Side-chain substitutions in an antibody Fv against a YdhG-like protein

Our target is a bacterial protein containing a YdhG-like domain, and the sequence we use may be just one domain of it: MEVNEFMQKLEHPLKAEVEALRKIIREADPKIAERVKWNAPSYYYKLDMAAFNLRQTKFVQLILIFPKGLIKDTSGLLLGDWKDRREARFANMEEVRAKAPALKKVVREWVKLVEQTC

The site combines strands and loops. The strands contribute Ala51, Phe52, Gln61, Ile63, Ile65 and Arg85, and the loops contribute Glu11 to Pro13, Trp38, Asn39, Asn53, Arg55 to Lys58, and Trp82.

The binder is an antibody Fv, and we start from these heavy and light variable domains: VH: QVQLVQSGAEVKKPGASVKVSCKASGYTFTRRLINWVRQAPGQGLEWMGWISPRSGNTDYAQKVQGRVTMTADTSTSTAYMDLRSLRSDDTAVYYCARSAKQLDGDSRMVWGQGTTVTVSS VL: DIVMTQTPLSLSVTPGQPASISCKSSQSLRDVLGINRLYWYLQKPGQPPQLLIYEASKRASGVPDRFSGSGSGTDFTLKISRVEAEDVGIYYCMQDWTDRLTFGQGTKVEIK

This is the structural model for those sequences.
Amino acid sequence: MEVNEFMQKLEHPLKAEVEALRKIIREADPKIAERVKWNAPSYYYKLDMAAFNLRQTKFVQLILIFPKGLIKDTSGLLLGDWKDRREARFANMEEVRAKAPALKKVVREWVKLVEQTC
Amino acid sequence: QVQLVQSGAEVKKPGASVKVSCKASGYTFTRRLINWVRQAPGQGLEWMGWISPRSGNTDYAQKVQGRVTMTADTSTSTAYMDLRSLRSDDTAVYYCARSAKQLDGDSRMVWGQGTTVTVSS
Amino acid sequence: DIVMTQTPLSLSVTPGQPASISCKSSQSLRDVLGINRLYWYLQKPGQPPQLLIYEASKRASGVPDRFSGSGSGTDFTLKISRVEAEDVGIYYCMQDWTDRLTFGQGTKVEIK
């Protein structure tokens, strides 16, 4: 299923924020590709990098996956204590805009790490 | 105390329509999908579709596509399932169920009590 | 749509003996957090389904500890360590990995 088609059918109160985040992630690094995986827009380059988890409706939840080691983040963007993944949360468009620089930095560092180890 | 209360039993003839209501309370009605699931006598559970009260969008099981319309009235927090051109094999208990789409500590569906619809000639 | 296959479809159990029900899905039910979107329901005669197990292995509030769920990915099991008379009914597995819900065929549990 193509991601644009998935989004057309999506029922989510923060759908506009999801669309904005799709753009931010894809523009962060041209190597990042987009597909439907885990019933959500998902992002990869050689390995899975991130996917939305759209079950939560109070905020947009983005799960970042770190198969080559966790990335240090001093901004507070990355939350949770899982072994190899973290979440980022976006409650509205203001938060999307405010957290965009940190998200782009994490995406770029993720790509660099994967290139160095793959 | 999330609660879904459904309308009462219906007896219909083949070719008629039935509209079952499902009144929700105890949560924000527009934040969750409402599913409709039916169960014919002696049979398993069969998903019929869902409605989004927020948008009015729906998705229907192929078996009932074209005969079913699901709607929601946000002013009364009530979902409706309208099944047309009834056949005897539509005889079933019809349930509404709130989706389990939230991760904020509530990962459970909540079911209505069921509405018996009998279709007989 | 995701196909859910339950075995056995019927079980006749002596009171106090264990019971085991299998559910297999046509694809992995693991979400991006590694959580299995698999549920077990018990439907007693004349009642709506009641939740026993969510996330494959977590007991719902008020469910006795003789019920346990296990498995991951595509293969799941519900176990009842000692079947009691009140456990009679039809057991269903269900997935909500997608918004298009699907159920197993049901397993009727009876007392012998």
């Amino acid at each position: 299923m193509e991601v644009n088609e998935f989004m057309q059918k999506l029922e989510h109160p923060l759908k506009a924020e999801v669309e904005a985040l799709r753009k931010i992630i894809r523009e962060a690094d041209p190597k990042i590709a987009e597909r439907v995986k885990w019933n959500a827009p998902s992002y990869y380059y050689k390995l899975d990098m991130a996917a939305f988890n759209l079950r939560q409706t109070k905020f947009v939840q983005l799960i970042l996956i770190f198969p080559k080691g966790l990335i240090k983040d001093t901004s507070g963007l990355l939350l949770g204590d899982w072994k190899d993944r973290r979440e980022a949360r976006f409650a509205n468009m203001e938060e999307v805009r405010a957290k965009a620089p940190a998200l782009k930095k994490v995406v770029r560092e993720w790509v660099k790490l994967v290139e160095q180890t793959c | 105390q999330v609660q879904l209360v459904q309308s009462g039993a219906e007896v219909k003839k083949p070719g008629a329509s039935v509209k079952v209501s499902c009144k929700a309370s105890g949560y924000t009605f527009t934040r969750r999908l409402i599913n409709w699931v039916r169960q014919a006598p002696g049979q398993g559970l069969e998903w019929m579709g869902w409605i989004s009260p927020r948008s009015g969008n729906t998705d229907y099981a192929q078996k009932v596509q074209g005969r079913v319309t699901m709607t929601a009235d946000t002013s009364t927090s009530t979902a409706y399932m309208d099944l047309r051109s009834l056949r005897s094999d539509d005889t079933a208990v019809y349930y509404c169920a709130r989706s389990a789409k939230q991760l904020d500590g509530d990962s459970r569906m909540v079911w209505g009590q069921g509405t018996t619809v009998t279709v007989s000639s | 749509d995701i196909v859910m296959t339950q075995t056995p479809l019927s079980l006749s159990v002596t009171p106090g003996q264990p019971a085991s029900i299998s559910c297999k899905s046509s694809q992995s039910l693991r979400d991006v957090l590694g959580i299995n979107r698999l549920y077990w329901y018990l439907q007693k005669p004349g009642q709506p389904p009641q939740l026993l197990i969510y996330e494959a292995s977590k007991r719902a509030s008020g469910v006795p500890d003789r019920f346990s769920g296990s498995g991951s990915g595509t293969d799941f099991t519900l176990k009842i360590s000692r079947v009691e008379a009140e456990d009679v009914g039809i057991y269903y597995c269900m997935q909500d990995w997608t918004d298009r819900l699907t159920f197993g065929q049901g397993t009727k549990v009876e007392i012998k």

Binder residues carry H: for the heavy chain or L: for the light chain, while target residues have no prefix. Numbering runs sequentially along each chain and follows no antibody scheme. All the structures and binding effects here are computed predictions, and none has been measured. Each step is compared with the working design, meaning the best variant so far. At the outset that is the starting Fv, which cannot be placed on the target with confidence.

We begin with L:Thr98Val, in CDR-L3, and the predicted hold on the target loosens. A hydroxyl gives way to a methyl group on a side chain of much the same shape. Neither version has a reliable placement, so contacts cannot tell us why this matters, and the threonine stays.

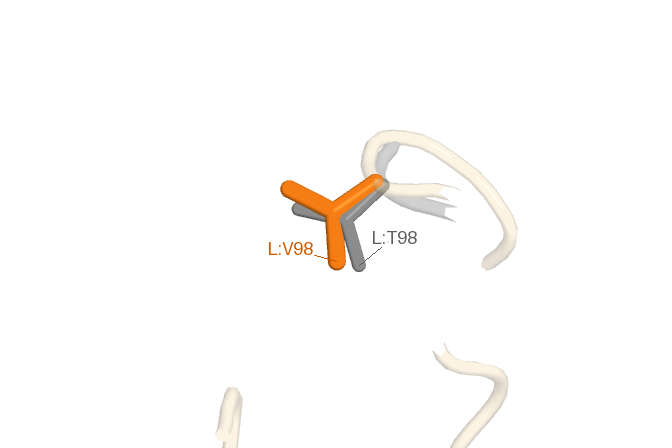
L:Thr98Val is shown with the old binder laid onto the new pose and no target residue near enough to draw; in close-ups the old side chain is gray, the new one orange and target residues blue. Throughout, dashed lines are the polar contacts of just the one model drawn; the discussion ignores those that don't recur across predictions.

For L:Asp31Pro, in CDR-L1, the modelled interface is likely worse than that of the working design. Proline removes a negative charge and restricts the backbone, but with the Fv's position still uncertain we cannot blame either effect. We keep the aspartate.

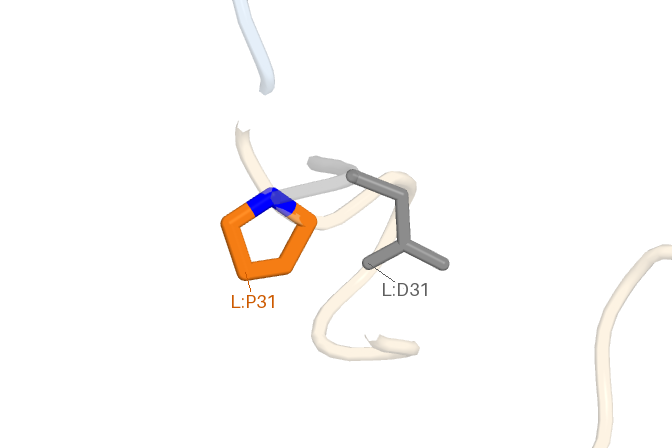
L:Asp31Pro is shown with the old binder laid onto the new pose and no target residue within drawing range.

The L:Leu33Asn substitution, in the same loop, is predicted to hurt binding. It trades a hydrophobic side chain for a polar amide, again without a trustworthy complex to interpret. The starting Fv remains our working design.

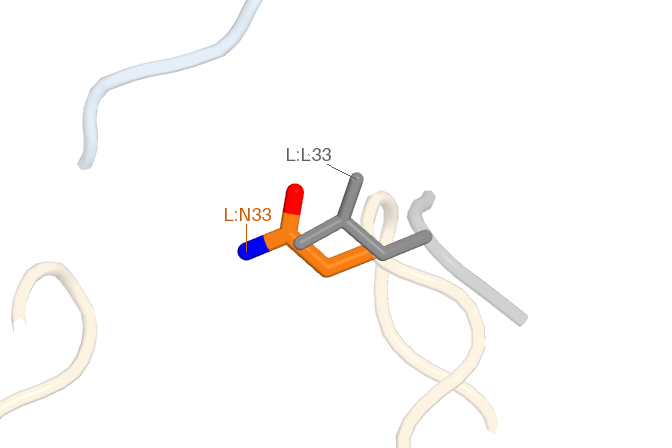
L:Leu33Asn is shown with the old binder laid onto the new pose and no target residue close enough to appear.

Now we make two substitutions together, H:Leu103Glu in CDR-H3 and L:Arg30Glu in CDR-L1. This variant is expected to engage the target far more strongly than the working design does, and it takes up a definite position. H:Glu103 hydrogen-bonds to Thr57 and lies against Lys58, while L:Glu30 only grazes Trp38. Both changes make the Fv more negative, which plausibly suits a site bearing Arg55, Lys58 and Arg85. Neither is tested alone, so we cannot divide the credit, and both go forward.

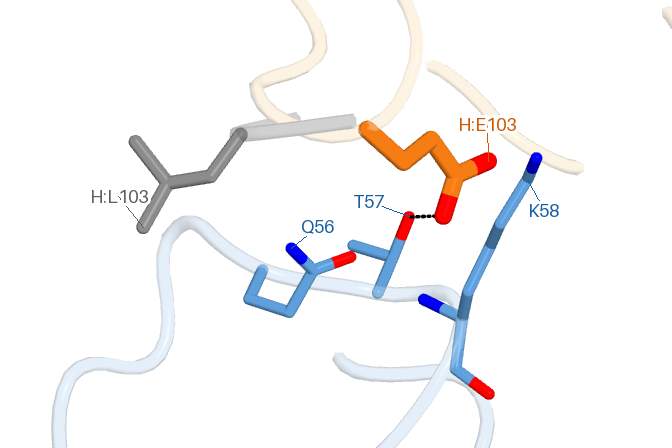
H:Leu103Glu is shown beside target Gln56, Thr57 and Lys58, with the old binder laid onto the new pose.

With H:Gln102Tyr, next door in CDR-H3, the computed hold tightens. The glutamine rests against Arg55 and Gln56 and hydrogen-bonds to the Gln56 backbone; of these contacts, the tyrosine keeps the one with Arg55. Elsewhere H:Asn57 settles against Glu11, while H:Glu103 loses its contacts with Thr57 and Lys58. An aromatic ring offers a broad face to an arginine, which may outweigh those losses, though the contacts alone do not settle it. The tyrosine joins the working design.

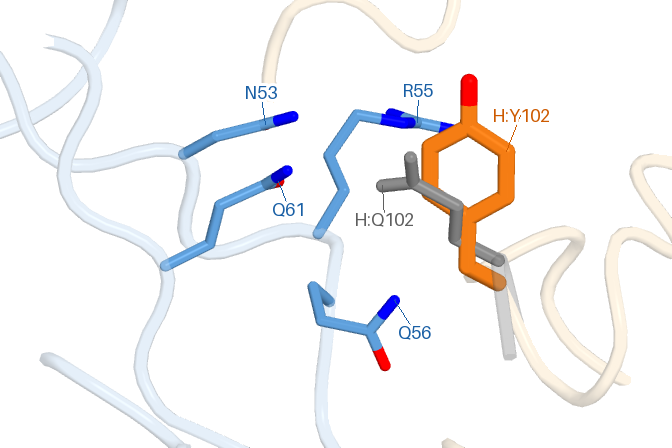
H:Gln102Tyr is shown with target Asn53, Arg55, Gln56 and Gln61.

For L:Val32Glu, in CDR-L1, the predicted interface is likely far worse than that of the working design. The valine nestles among Trp38, Ala51 and Ile63, and its backbone hydrogen-bonds to Arg85. With glutamate, the Fv no longer has a dependable placement. A carboxylate is costly to strip of water, and this nonpolar patch probably offers little in return. We retain the valine.

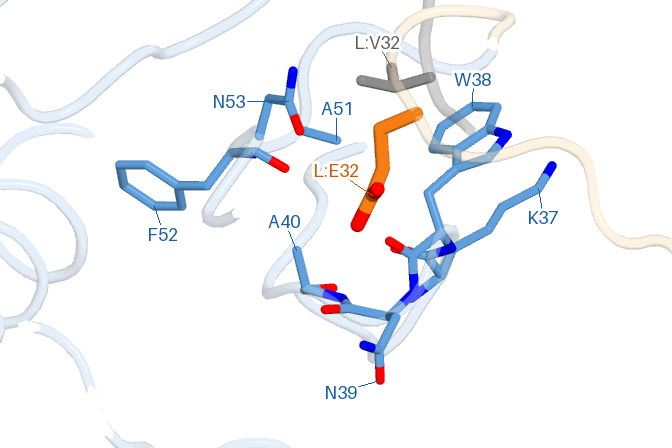
L:Val32Glu is laid onto the earlier design's pose, near target residues including Trp38, Asn39, Ala51 and Phe52.

The H:Arg54Tyr change, in CDR-H2, is predicted to hurt binding badly. The arginine forms a salt bridge with Glu11, whereas the tyrosine scarcely reaches that residue. Losing the charge pair is a likely part of the cost, and the arginine stays.

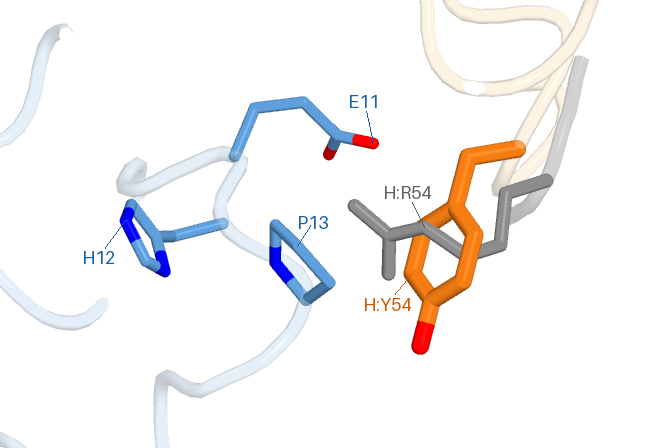
H:Arg54Tyr is shown with target Glu11, His12 and Pro13.

Turning to CDR-H1, the H:Leu33Asn variant is expected to engage the target much less strongly than the working design does. The leucine has no persistent target contact, and the asparagine merely brushes Glu11. The larger changes lie elsewhere: H:Glu103 regains Thr57 and Lys58, but L:Leu33 leaves Trp82, and L:Trp97 loses both its packing and its backbone hydrogen bond with Asn39. Perhaps H:Leu33 supports the loops from within and so affects how the whole Fv sits. We leave it in place.

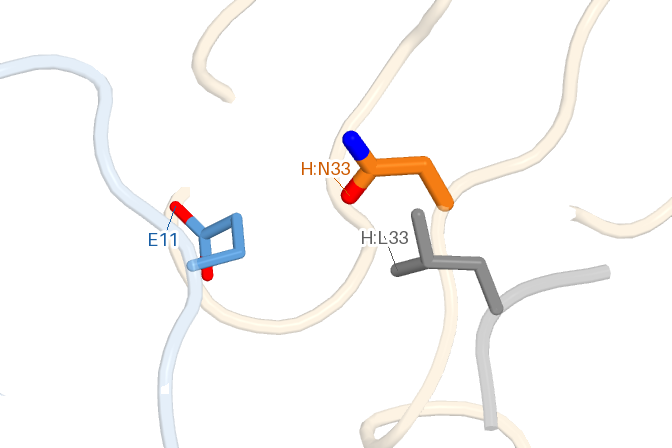
H:Leu33Asn is shown with target Glu11.

With H:Ser52Phe, in CDR-H2, the modelled hold loosens sharply. The serine sits against Glu11 and hydrogen-bonds to it. Phenylalanine still touches Glu11 but has no hydroxyl to offer, and the H:Arg54 salt bridge disappears as well. New hydrogen bonds link the backbones of H:Tyr102 and Thr57, and the backbone of L:Trp97 to Arg55, but they apparently cannot repay the loss around Glu11. We keep the serine.

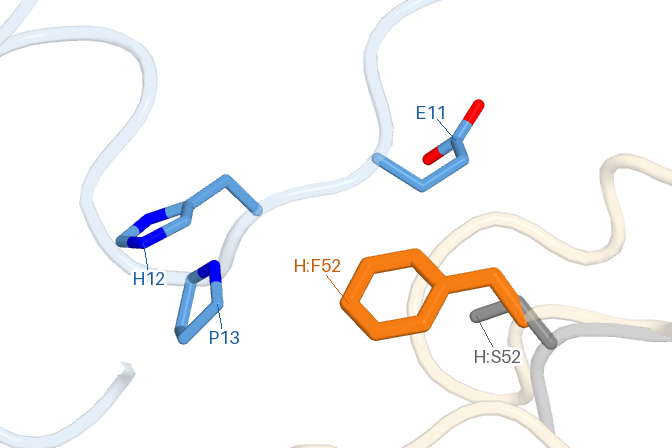
H:Ser52Phe is shown with target Glu11, His12 and Pro13.

For L:Val32Trp, the computed interface is likely much worse than that of the working design. Where valine fits against Trp38, Ala51 and Ile63, tryptophan leaves the Fv without a convincing position. Tryptophan is largely nonpolar, so charge cannot be the only problem at this spot. Together with the glutamate result, this suggests that the patch wants something both hydrophobic and compact, and valine remains.

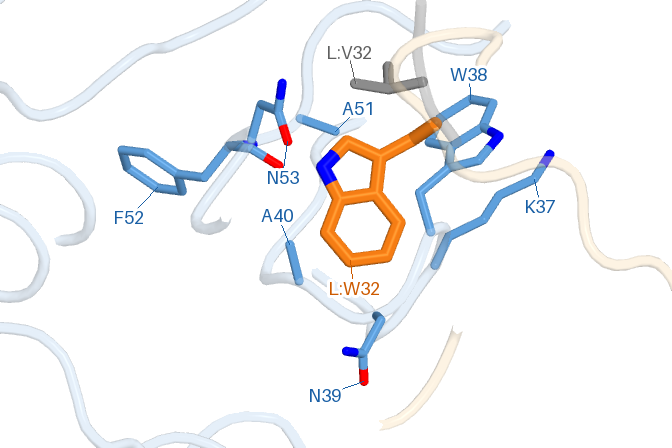
L:Val32Trp is laid onto the earlier design's pose, near target residues including Trp38, Asn39, Ala51 and Phe52.

The neighboring L:Leu33Tyr change is predicted to hurt binding severely. The leucine lies against Ile63 and Trp82, extending the hydrophobic contact made by L:Val32. The tyrosine variant cannot be placed reliably. Its long, rigid ring and polar tip may fit this surface poorly. Asparagine also fared worse here, albeit in the starting Fv, and we stay with leucine.

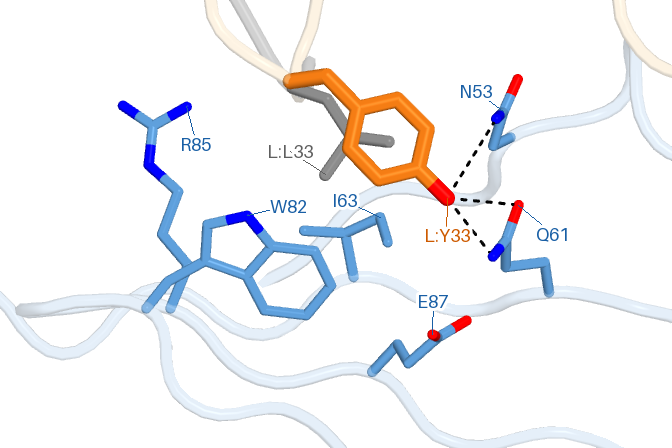
L:Leu33Tyr is shown with target Asn53, Gln61, Ile63, Trp82, Arg85 and Glu87.

Back in CDR-H2, the H:Asn57Asp variant is expected to engage the target far less strongly than the working design does. The asparagine touches Glu11 and hydrogen-bonds to it, while the aspartate variant has no well-defined binding position. The two side chains are nearly the same shape, but a hydrogen-bond donor has become a negative charge, which Glu11 would presumably repel. The asparagine stays.

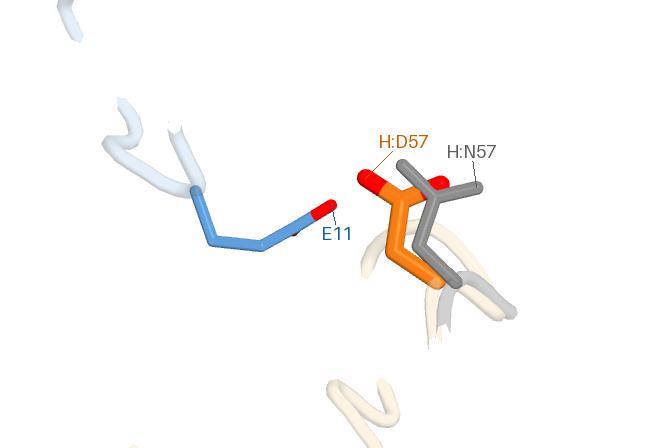
H:Asn57Asp is laid onto the earlier design's pose, beside target Glu11.

With L:Asp31Ile, in CDR-L1, the predicted hold loosens a great deal. The aspartate only skims Trp38, and the isoleucine makes equally faint contact with Trp38 and Asn53, so the contacts do not explain the result. Since proline also did worse here, the aspartate may help shape the loop, but that is a guess. We keep it.

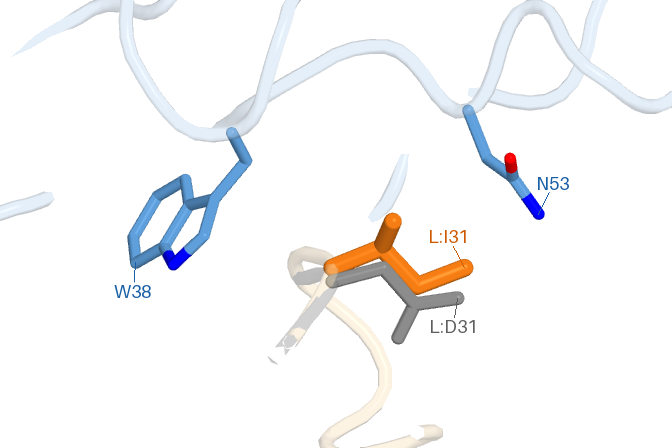
L:Asp31Ile is shown with target Trp38 and Asn53.

For H:Ser52Thr, the modelled interface is likely far worse than that of the working design. Threonine has a hydroxyl and still rests against Glu11, yet it does not make the serine's hydrogen bond. The H:Arg54 salt bridge goes too, along with the contact of H:Trp50 with Glu11 and the backbone hydrogen bond of L:Trp97 to Asn39. Reading this alongside phenylalanine, we can infer that the position needs a precisely aimed hydroxyl, with little room for even an extra methyl group. Serine is retained.

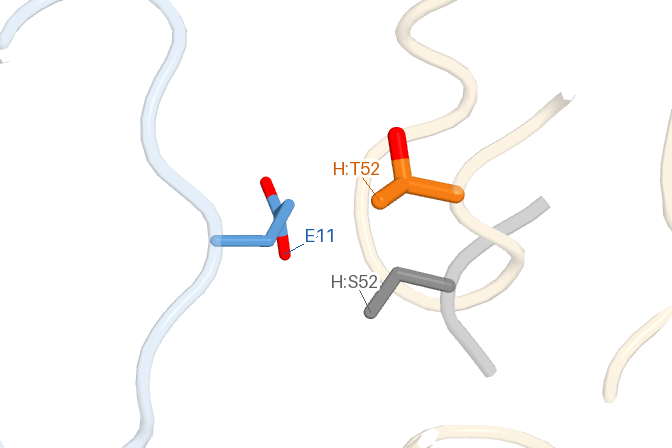
H:Ser52Thr is shown with target Glu11.

The H:Arg54Lys change is predicted to hurt binding greatly. Lysine preserves the positive charge, but it makes no salt bridge with Glu11 and only brushes Pro13. There are gains elsewhere, as H:Leu33 meets Glu11, H:Glu103 meets Lys58 and the L:Trp97 backbone hydrogen-bonds to Arg55, but they do not compensate. Tyrosine and lysine both lose the bridge, which suggests that it depends on arginine's reach and flat guanidinium group as well as its charge. We keep the arginine.

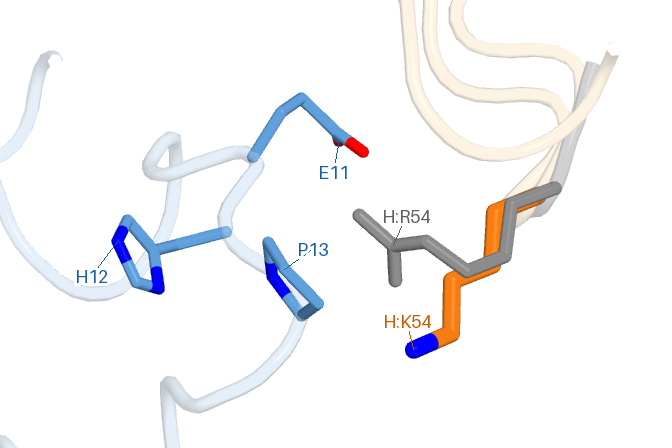
H:Arg54Lys is shown with target Glu11, His12 and Pro13.

One residue along, the H:Ser55Asp variant is expected to engage the target much less strongly than the working design does. This serine also hydrogen-bonds to Glu11, and with aspartate the Fv's placement becomes uncertain. As at H:Asn57, the likely trouble is a carboxylate where Glu11 needs a donor. The serine stays.

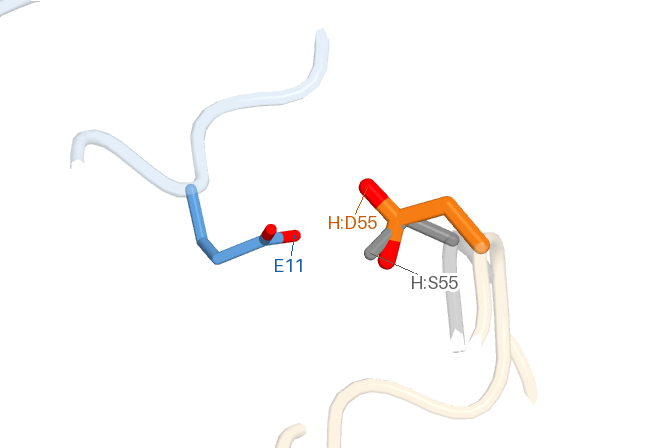
H:Ser55Asp is laid onto the earlier design's pose, beside target Glu11.

With L:Trp97Tyr, in CDR-L3, the predicted hold tightens greatly. Tyrosine makes the same contacts as tryptophan, lying against Trp38 and Asn39 with a backbone hydrogen bond to Asn39. Across the interface, H:Arg54 adds a hydrogen bond to the His12 backbone and H:Glu103 returns to Lys58, while H:Asn57 loses its packing against Glu11. The local contacts do not explain the gain, but the smaller ring may let the whole Fv seat itself better. We carry the tyrosine forward.

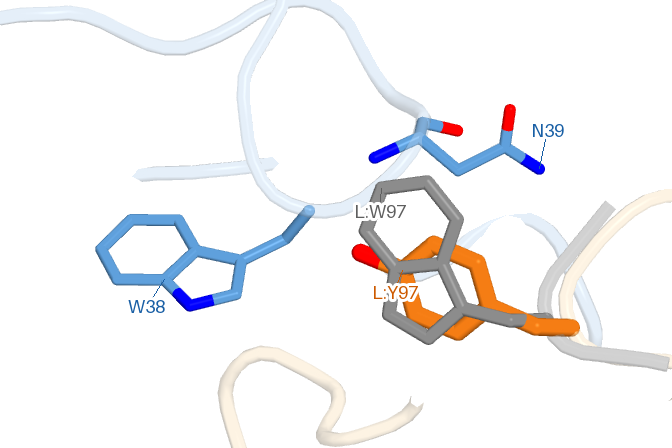
L:Trp97Tyr is shown with target Trp38 and Asn39.

That gives us the best design of the series, carrying H:Gln102Tyr, H:Leu103Glu, L:Arg30Glu and L:Trp97Tyr. It has a confidently modelled interface and is predicted to bind far better than the starting Fv. Its sequence is: VH: QVQLVQSGAEVKKPGASVKVSCKASGYTFTRRLINWVRQAPGQGLEWMGWISPRSGNTDYAQKVQGRVTMTADTSTSTAYMDLRSLRSDDTAVYYCARSAKYEDGDSRMVWGQGTTVTVSS VL: DIVMTQTPLSLSVTPGQPASISCKSSQSLEDVLGINRLYWYLQKPGQPPQLLIYEASKRASGVPDRFSGSGSGTDFTLKISRVEAEDVGIYYCMQDYTDRLTFGQGTKVEIK

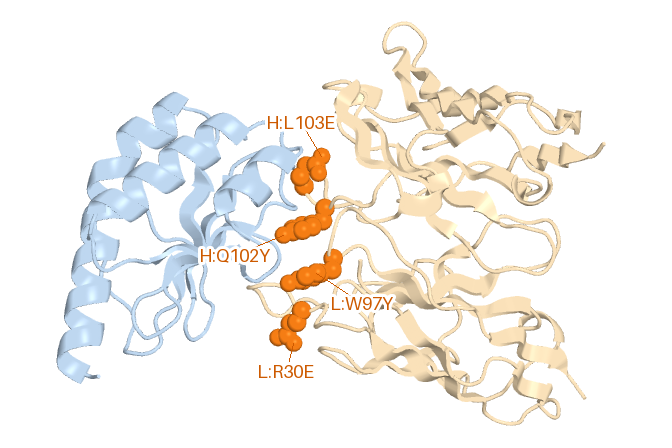
The whole final complex is shown with the target in pale blue, the binder in pale orange and the side chains that differ from the start as orange spheres.

So what does this target want from a binder? Around Glu11, the predictions favor a cluster of hydrogen-bond donors from CDR-H2. H:Ser52, H:Ser55 and H:Asn57 each bond to it, and H:Trp50 lies alongside. H:Arg54 supplies the salt bridge while also reaching His12 and Pro13. Acids are best kept out of this cluster, and even threonine for H:Ser52 or lysine for H:Arg54 carries a large predicted cost.

On the hydrophobic surface of Trp38, Ala51, Ile63 and Trp82, the predictions favor the modest aliphatic side chains of L:Val32 and L:Leu33 over the polar, charged or bulky aromatic replacements tried. Beside Trp38 and Asn39, they prefer L:Tyr97 to tryptophan.

Along the basic loop from Arg55 to Lys58, the favored design offers acids and tyrosines. L:Asp96 forms a salt bridge with Arg55, L:Tyr39 hydrogen-bonds to it, and H:Tyr102 rests against it while bonding to Asn53. H:Asp104 pairs with Lys58, and H:Glu103 touches that lysine and bonds to Thr57. Of these positions, only that of H:Tyr102 is tested alone. L:Arg37 and H:Arg31 put like charges near Arg55 and Lys58 respectively, at a cost that remains untested.

Finally, the predictions favor keeping H:Leu33 and L:Asp31, so avoid assuming that a residue is free to change just because it hardly meets the target.